Researcher: How does a nanobody grip a patch of strands, loops and helix where greasy methionine, valine and phenylalanine sit among charged side chains? It has to cover the hydrophobic parts without leaving polar groups buried and unpaired. The target is a non-haem dioxygenase N-terminal domain-containing protein.

Target sequence: MGIEYKIKFVMPMDFDPSALLRKLPSPIERSAMAEIYNYAVESDGFYFVDHLVNREIASVALRLFIDEALTHSPSIQIIEP

Starting nanobody: QVQLVESGGGLVQAGGSLRLSCGASGTIFSRLPLGWYRQASGKQRELVASITSGGITNYADSVKGRFTISRDNAKNTVYLQMNSLKPEDTAVYYCKALDVEINRVNHYWGQGTQVTVSS

Predicted starting complex, target first:
């Protein structure tokens, strides 16, 4: 449960999410990260959910996904799925 | 695994046309962003055209107005219609697919098909 976001952008044919994923904030135990926020890479953008457990950590993560989308497209859409 | 097989290459005179096809297997084709790349002898591989899963197309400036990318999801096939061919279009043409997973993007390439445009 939480607030869901769909961040739509045109994914470049050379897209590689590995650098983005390495920057994501992580709690001391990796399995606990999914309790705070979660995400998926999709063919038309990113899915992100803030589980409302730690809004500061989730906000940092969300910002990173938005910034990544903006490096690939001059405009993006953010919608509630 | 995504497997890609190109066909339709060959020898054609300048001003002529060719249609390249790329058949895909091993995953849900309608979800795949697809593209055509080419590599001329001694040069780096370059993007020629791409099409998103939703049908949004993009073209290199050198081919705009002459080449058209399209997809047929029922046939699991992407096409490159090449019109008004020039000797500079001579290259090996490669099909590429992105297979997007939750935590990664996998890049799959075909084996390539030769296009030779004679003057």
């Amino acid at each position: 449960m939480g607030i869901e976001y769909k961040i739509k952008f045109v994914m470049p044919m050379d897209f590689d999410p590995s650098a983005l994923l390495r920057k994501l904030p992580s709690p001391i135990e990796r399995s606990a990260m999914a309790e705070i926020y979660n995400y998926a890479v999709e063919s038309d953008g990113f899915y992100f959910v803030d589980h409302l457990v730690n809004r500061e950590i989730a906000s940092v993560a969300l910002r990173l996904f938005i910034d990544e989308a903006l490096t690939h497209s001059p405009s993006i859409q953010i919608i509630e799925p | 695994q995504v497997q890609l097989v190109e066909s339709g290459g060959g020898l054609v005179q300048a001003g002529g046309s060719l249609r390249l096809s790329c058949g895909a297997s091993g995953t849900i084709f309608s979800r795949l962003p697809l593209g055509w790349y080419r590599q001329a002898s001694g040069k780096q591989r370059e993007l020629v055209a791409s099409i998103t899963s939703g049908g949004i197309t993009n073209y290199a400036d050198s081919v705009k107005g002459r080449f058209t990318i399209s997809r047929d999801n029922a046939k699991n096939t992407v096409y490159l219609q090449m019109n008004s061919l020039k000797p500079e279009d001579t290259a090996v043409y490669y099909c590429k697919a992105l297979d997007v997973e939750i935590n990664r993007v996998n890049h799959y390439w075909g084996q390539g098909t030769q296009v030779t445009v004679s003057s």

Modeller: The structures and outcomes here all come from computation, and none is a laboratory measurement. Numbering is sequential along each chain, with no antibody scheme. Each variant is compared with the parent sequence, meaning the best design up to that point.

Researcher: Suppose the binder takes Arg31Lys. What happens to binding?

Modeller: Predicted binding increases, and this becomes the parent sequence. Both side chains are positive and only graze the target's Ser43 from CDR1, so the contacts don't explain the gain.

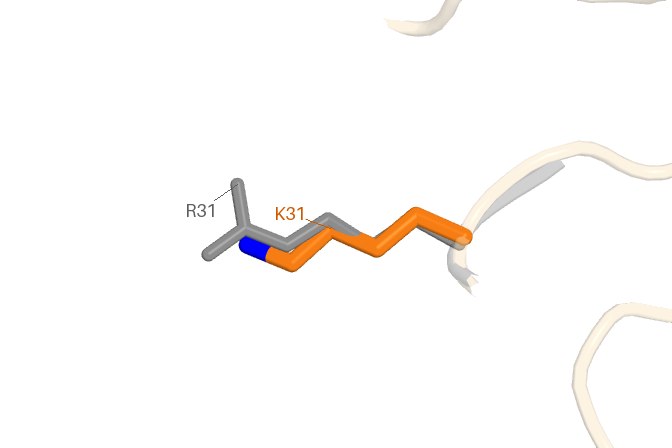
Arg31Lys, with no target residue near enough to draw; close-ups show old side chains in gray, new ones in orange and target residues in blue. In every panel, a dashed line is a polar contact in that particular model; the text goes by what most predictions agree on, which may be fewer bonds.

Researcher: Is Leu98Pro expected to increase affinity?

Modeller: No, a large decrease is expected, with no reliable pose. Leu98 in CDR3 packs against the target's Met11 and Met13. Leucine suits those flexible, greasy side chains, whereas proline probably shortens the reach and constrains the backbone.

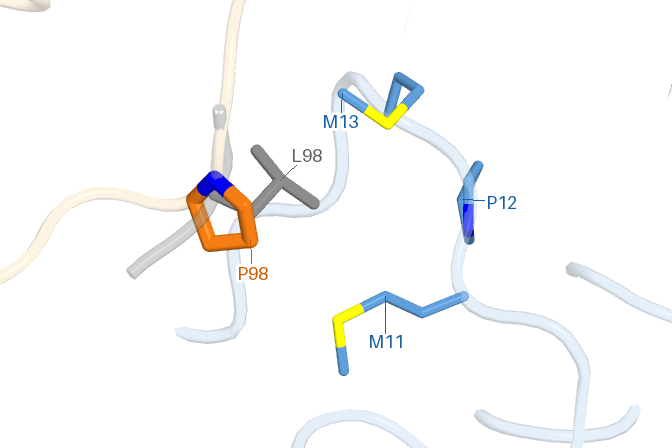
Leu98Pro overlaid on the parent pose, with target Met11, Pro12 and Met13.

Researcher: Would Lys31Arg + Ile102Gly + Val105Pro be a gain or a loss?

Modeller: A large predicted loss, without a convincing placement. Besides reverting position 31, this alters CDR3, where Ile102 packs on the target's Ala40 and pairs backbone to backbone with Val41, and Val105 rests on Phe15 and Pro17. Proline might distort the loop, but no single substitution can be blamed.

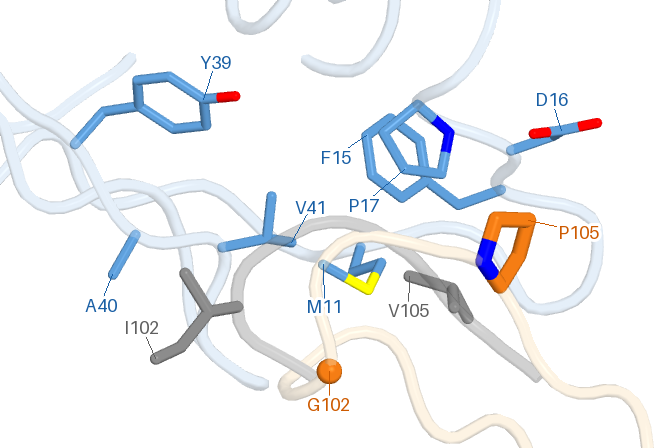
Val105Pro and Ile102Gly overlaid on the parent pose, near target Phe15, Pro17, Ala40 and Val41.

Researcher: Does the Arg104Val variant retain less affinity than the parent sequence?

Modeller: Yes, much less in the prediction, and the pose shifts. Arg104 in CDR3 only brushes the target's Pro17, and valine keeps no steady contact. So light a touch hardly explains the drop; perhaps arginine helps the loop hold its shape.

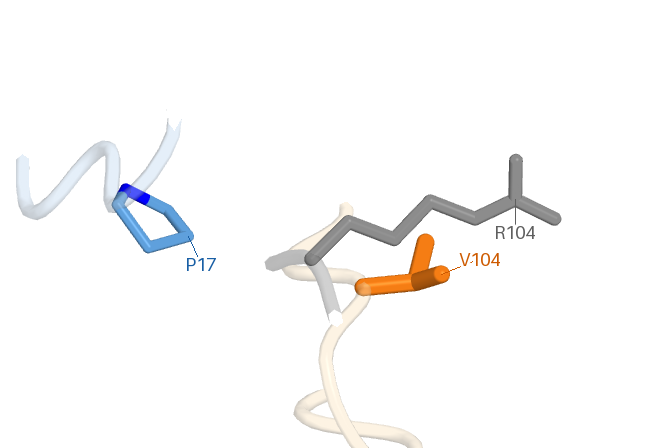
Arg104Val beside target Pro17.

Researcher: Any binding penalty from Leu34Met?

Modeller: None is predicted, and no real bonus either, so Leu34 stays. Either hydrophobic residue at this CDR1 position just skims the target's Met13.

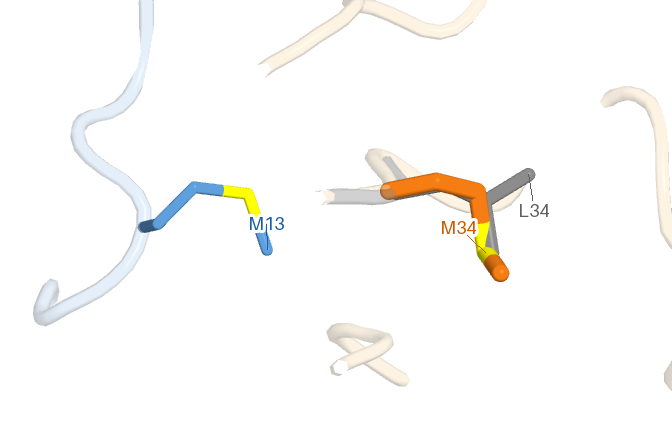
Leu34Met beside target Met13.

Researcher: What happens to binding with Gly35Phe + Val100Gly + Ile102Trp?

Modeller: Predicted binding falls sharply, and no pose is trustworthy. The binder's Gly35 lies at the edge of the target's Met13, Val100 packs along Val41, Glu42 and Ser43, and Ile102 sits against Ala40. Stripping away the valine side chain could leave a gap, and either new ring could crowd its neighbours, but these effects can't be separated.

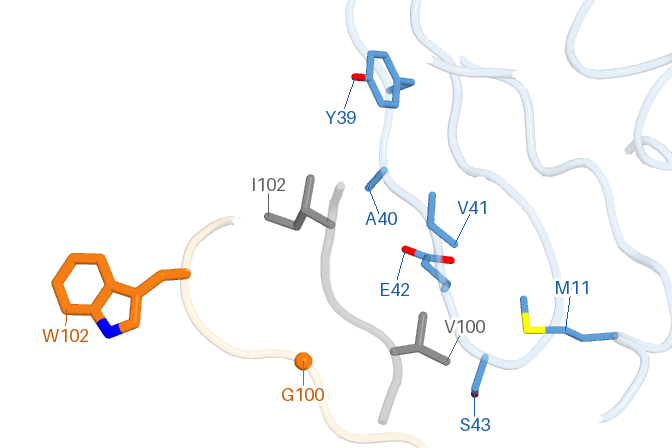
Ile102Trp and Val100Gly overlaid on the parent pose, near target Ala40, Val41, Glu42 and Ser43.

Researcher: Is Leu34Val + Gly35Leu + Leu98Glu expected to raise affinity?

Modeller: No, a steep drop is expected, with no dependable pose. In the parent sequence, positions 34 and 35 lightly touch the target's Met13, while Leu98 covers it and Met11. Burying a carboxylate against methionines is plausibly costly, though the other substitutions may contribute.

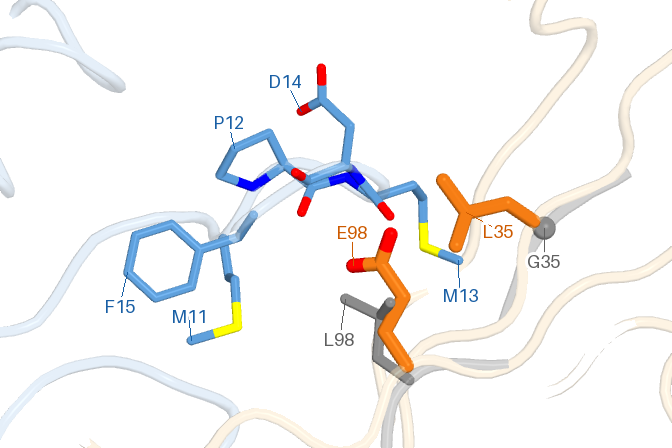
Leu98Glu and Gly35Leu overlaid on the parent pose, near target Met11, Met13 and Asp14.

Researcher: Is Val100Met + Asn103Val + Arg104Val a gain or a loss?

Modeller: A heavy loss in the model, which finds no clear pose. Methionine replaces the compact valine lying along the target's Val41 to Ser43, and the binder's Asn103 is in light contact with Pro17, Leu21 and Tyr39. Arg104Val is already very costly alone, so this says little about the other two.

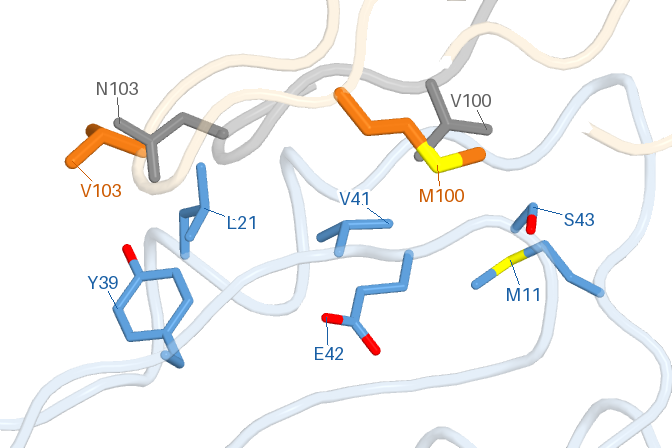
Val100Met and Asn103Val near target Leu21, Tyr39, Val41 and Ser43.

Researcher: Does Ser53Gln + Asn103Ile + His107Leu retain less affinity?

Modeller: Yes, it is predicted to retain less, in a different pose. In the parent sequence, Ser53 in CDR2 hydrogen-bonds to the target's Ser43, and His107 in CDR3 packs on Asp14 and hydrogen-bonds to the Phe15 backbone. Afterwards Gln53 merely grazes the target's Glu35, Ile103 its Val41 and Glu42, and Leu107 its Glu4. The lost hydrogen bonds may have helped to orient the binder.

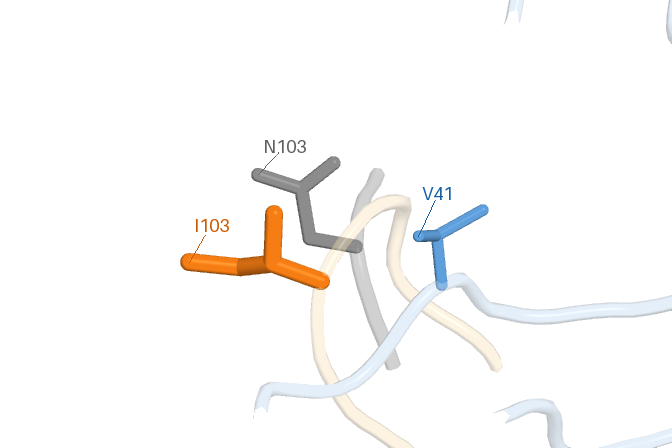
Asn103Ile beside target Val41, with the old binder overlaid on the variant's pose.

Researcher: Is there a penalty for Pro33Ile?

Modeller: Yes, a large predicted penalty. Pro33 in CDR1 packs on the target's Ser43, whereas isoleucine packs on Met11 and the pose shifts. It may be too bulky to fit the existing arrangement.

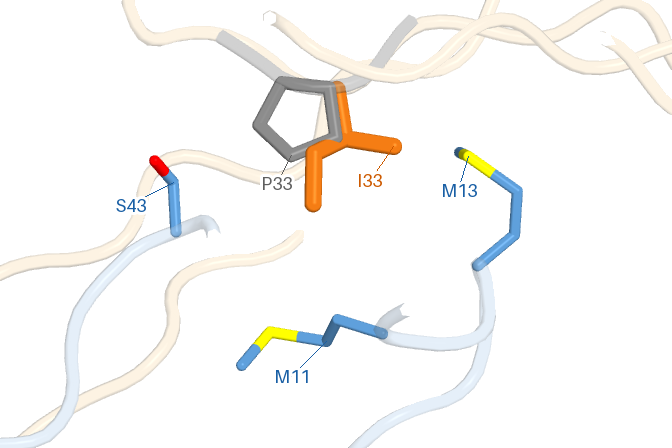
Pro33Ile with target Met11, Met13 and Ser43.

Researcher: What does Pro33Ala + Ser50His + Glu101Ala do to binding?

Modeller: Modelled binding decreases greatly, leaving no credible pose. In the parent sequence, Pro33 meets the target's Ser43, Ser50 in CDR2 packs on Met13, and Glu101 in CDR3 brushes Val41. Histidine could crowd the methionine, though that substitution isn't isolated.

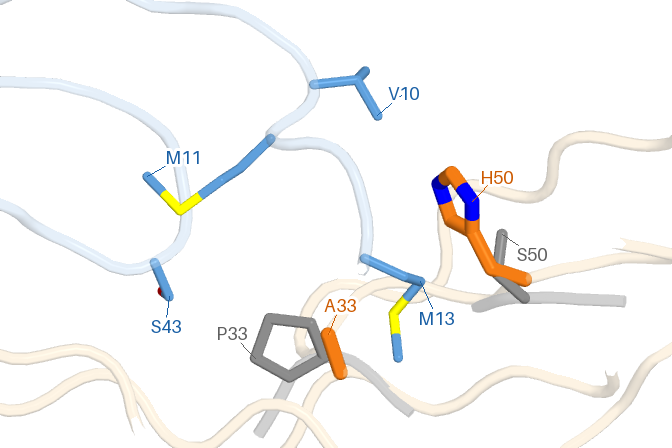
Ser50His and Pro33Ala near target Val10, Met11, Met13 and Ser43.

Researcher: Is Gly54Glu expected to increase affinity?

Modeller: Yes, an increase is expected, and it joins Lys31 in the parent sequence. Gly54 in CDR2 has no lasting target contact. Glutamate reaches out to form a salt bridge with the target's Lys8 and packs against Asp44. That also brings two negative charges close, but the attraction to lysine apparently outweighs the repulsion.

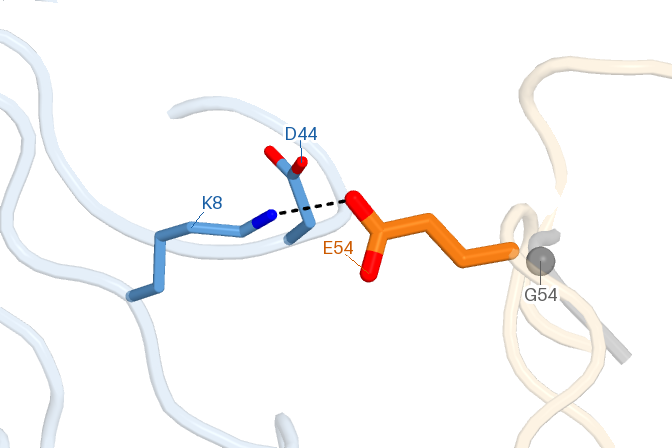
Gly54Glu with target Lys8 and Asp44.

Researcher: Would Pro33Val + Ser50Pro + Ile102Gly be a gain or a loss?

Modeller: A predicted gain, and all three carry forward. Val33 trades proline's packing on the target's Ser43 for light contact with Met11, Met13 and Ser43. Pro50 packs on Met13 as serine did, but with a nonpolar ring, and framework Leu47 joins it. Gly102 gives up the Ala40 packing and the backbone pairing with Val41, while the binder's Asn103 now packs on Val41 and hydrogen-bonds to its backbone.

A more flexible loop and a greasier wall around Met13 could both help, so the credit belongs to the set. Ile102Gly also appears in the earlier variant with Val105Pro, which shows how little a combined loss says about each member.

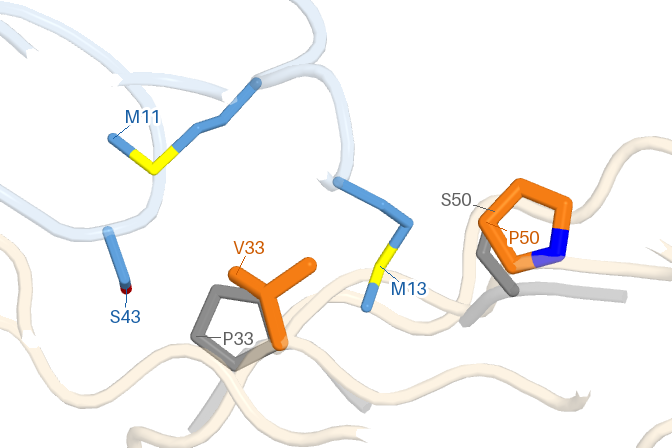
Pro33Val and Ser50Pro with target Met11, Met13 and Ser43.

Researcher: Does Val105Ile retain less affinity than this parent sequence?

Modeller: Yes, far less is predicted. Isoleucine packs on the target's Phe15 and Pro17 just as valine does. Elsewhere, the binder's Val100 loses its packing on Met11 while Val33 gains packing on Met13. The extra carbon may nudge CDR3, although these modest changes don't fully account for so large a drop.

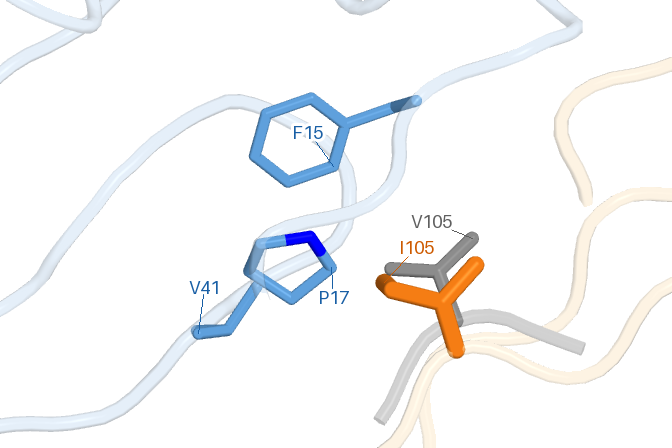
Val105Ile with target Phe15, Pro17 and Val41.

Researcher: Any binding penalty from Lys96Leu?

Modeller: Yes, a severe one is predicted, and the pose becomes uncertain. Lys96, at the base of CDR3, packs on the target's Met13 and hydrogen-bonds to its backbone. Leucine offers a hydrophobic surface but no side-chain donor, which probably matters here.

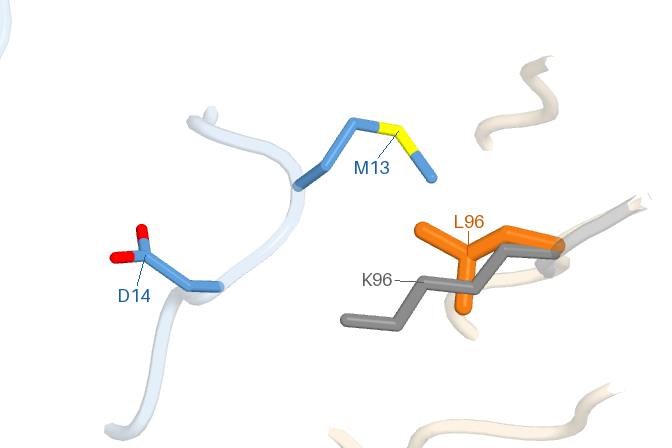
Lys96Leu overlaid on the parent pose, with target Met13 and Asp14.

Researcher: And what happens with Lys96Thr?

Modeller: Predicted binding drops steeply, again without a settled pose. Threonine can donate a hydrogen bond but is likely too short to reach the target's Met13 backbone. Together, the two substitutions suggest that this position needs both length and a polar tip.

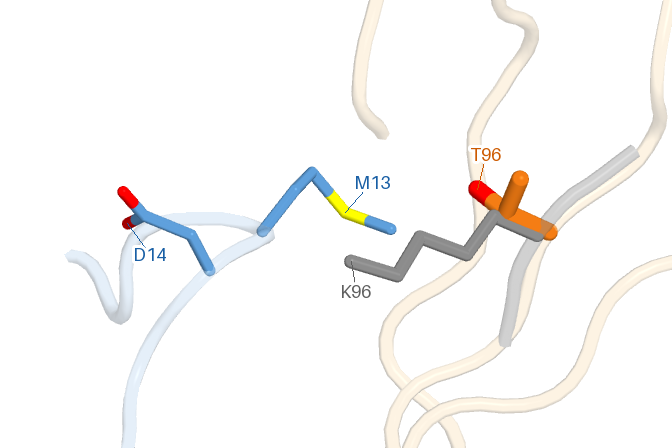
Lys96Thr overlaid on the parent pose, with target Met13 and Asp14.

Researcher: Which design comes out best overall?

Modeller: The one carrying Arg31Lys + Pro33Val + Ser50Pro + Gly54Glu + Ile102Gly. It is predicted to bind far better than the start, with a confidently modelled interface.

Final nanobody: QVQLVESGGGLVQAGGSLRLSCGASGTIFSKLVLGWYRQASGKQRELVAPITSEGITNYADSVKGRFTISRDNAKNTVYLQMNSLKPEDTAVYYCKALDVEGNRVNHYWGQGTQVTVSS

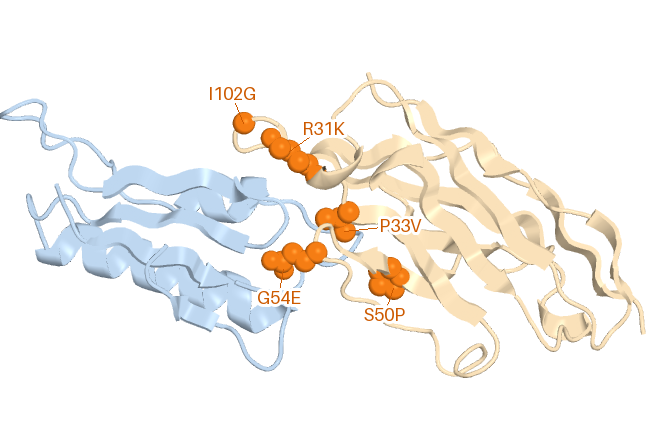
The final complex, with the target pale blue, the binder pale orange and side chains that differ from the start as orange spheres.

Researcher: So what does this target want from a binder?

Modeller: The predictions favor a largely hydrophobic cradle for the target's Met13, built from the binder's Tyr37, Leu47, Pro50 and Leu98, with Lys96 reaching the methionine's backbone. They favor compact valines in CDR3, at 100 against the target's Met11 and Val41 to Ser43, and at 105 against Phe15 and Pro17. The binder's Ile56 adds packing on Val10.

Around that core, the favored design pairs the binder's Glu54 with Lys8, Ser53 with Ser43, Asn103 with the Val41 backbone and His107 with the Phe15 backbone. Of these, only Glu54 is supported by a substitution made alone.

The predictions argue against shortening Lys96 or removing its polar tip, and against proline at 98, isoleucine at 33 or 105, and valine in place of Arg104. Bulk at 35 and charge at 98 also look risky, though that evidence comes only from combined substitutions.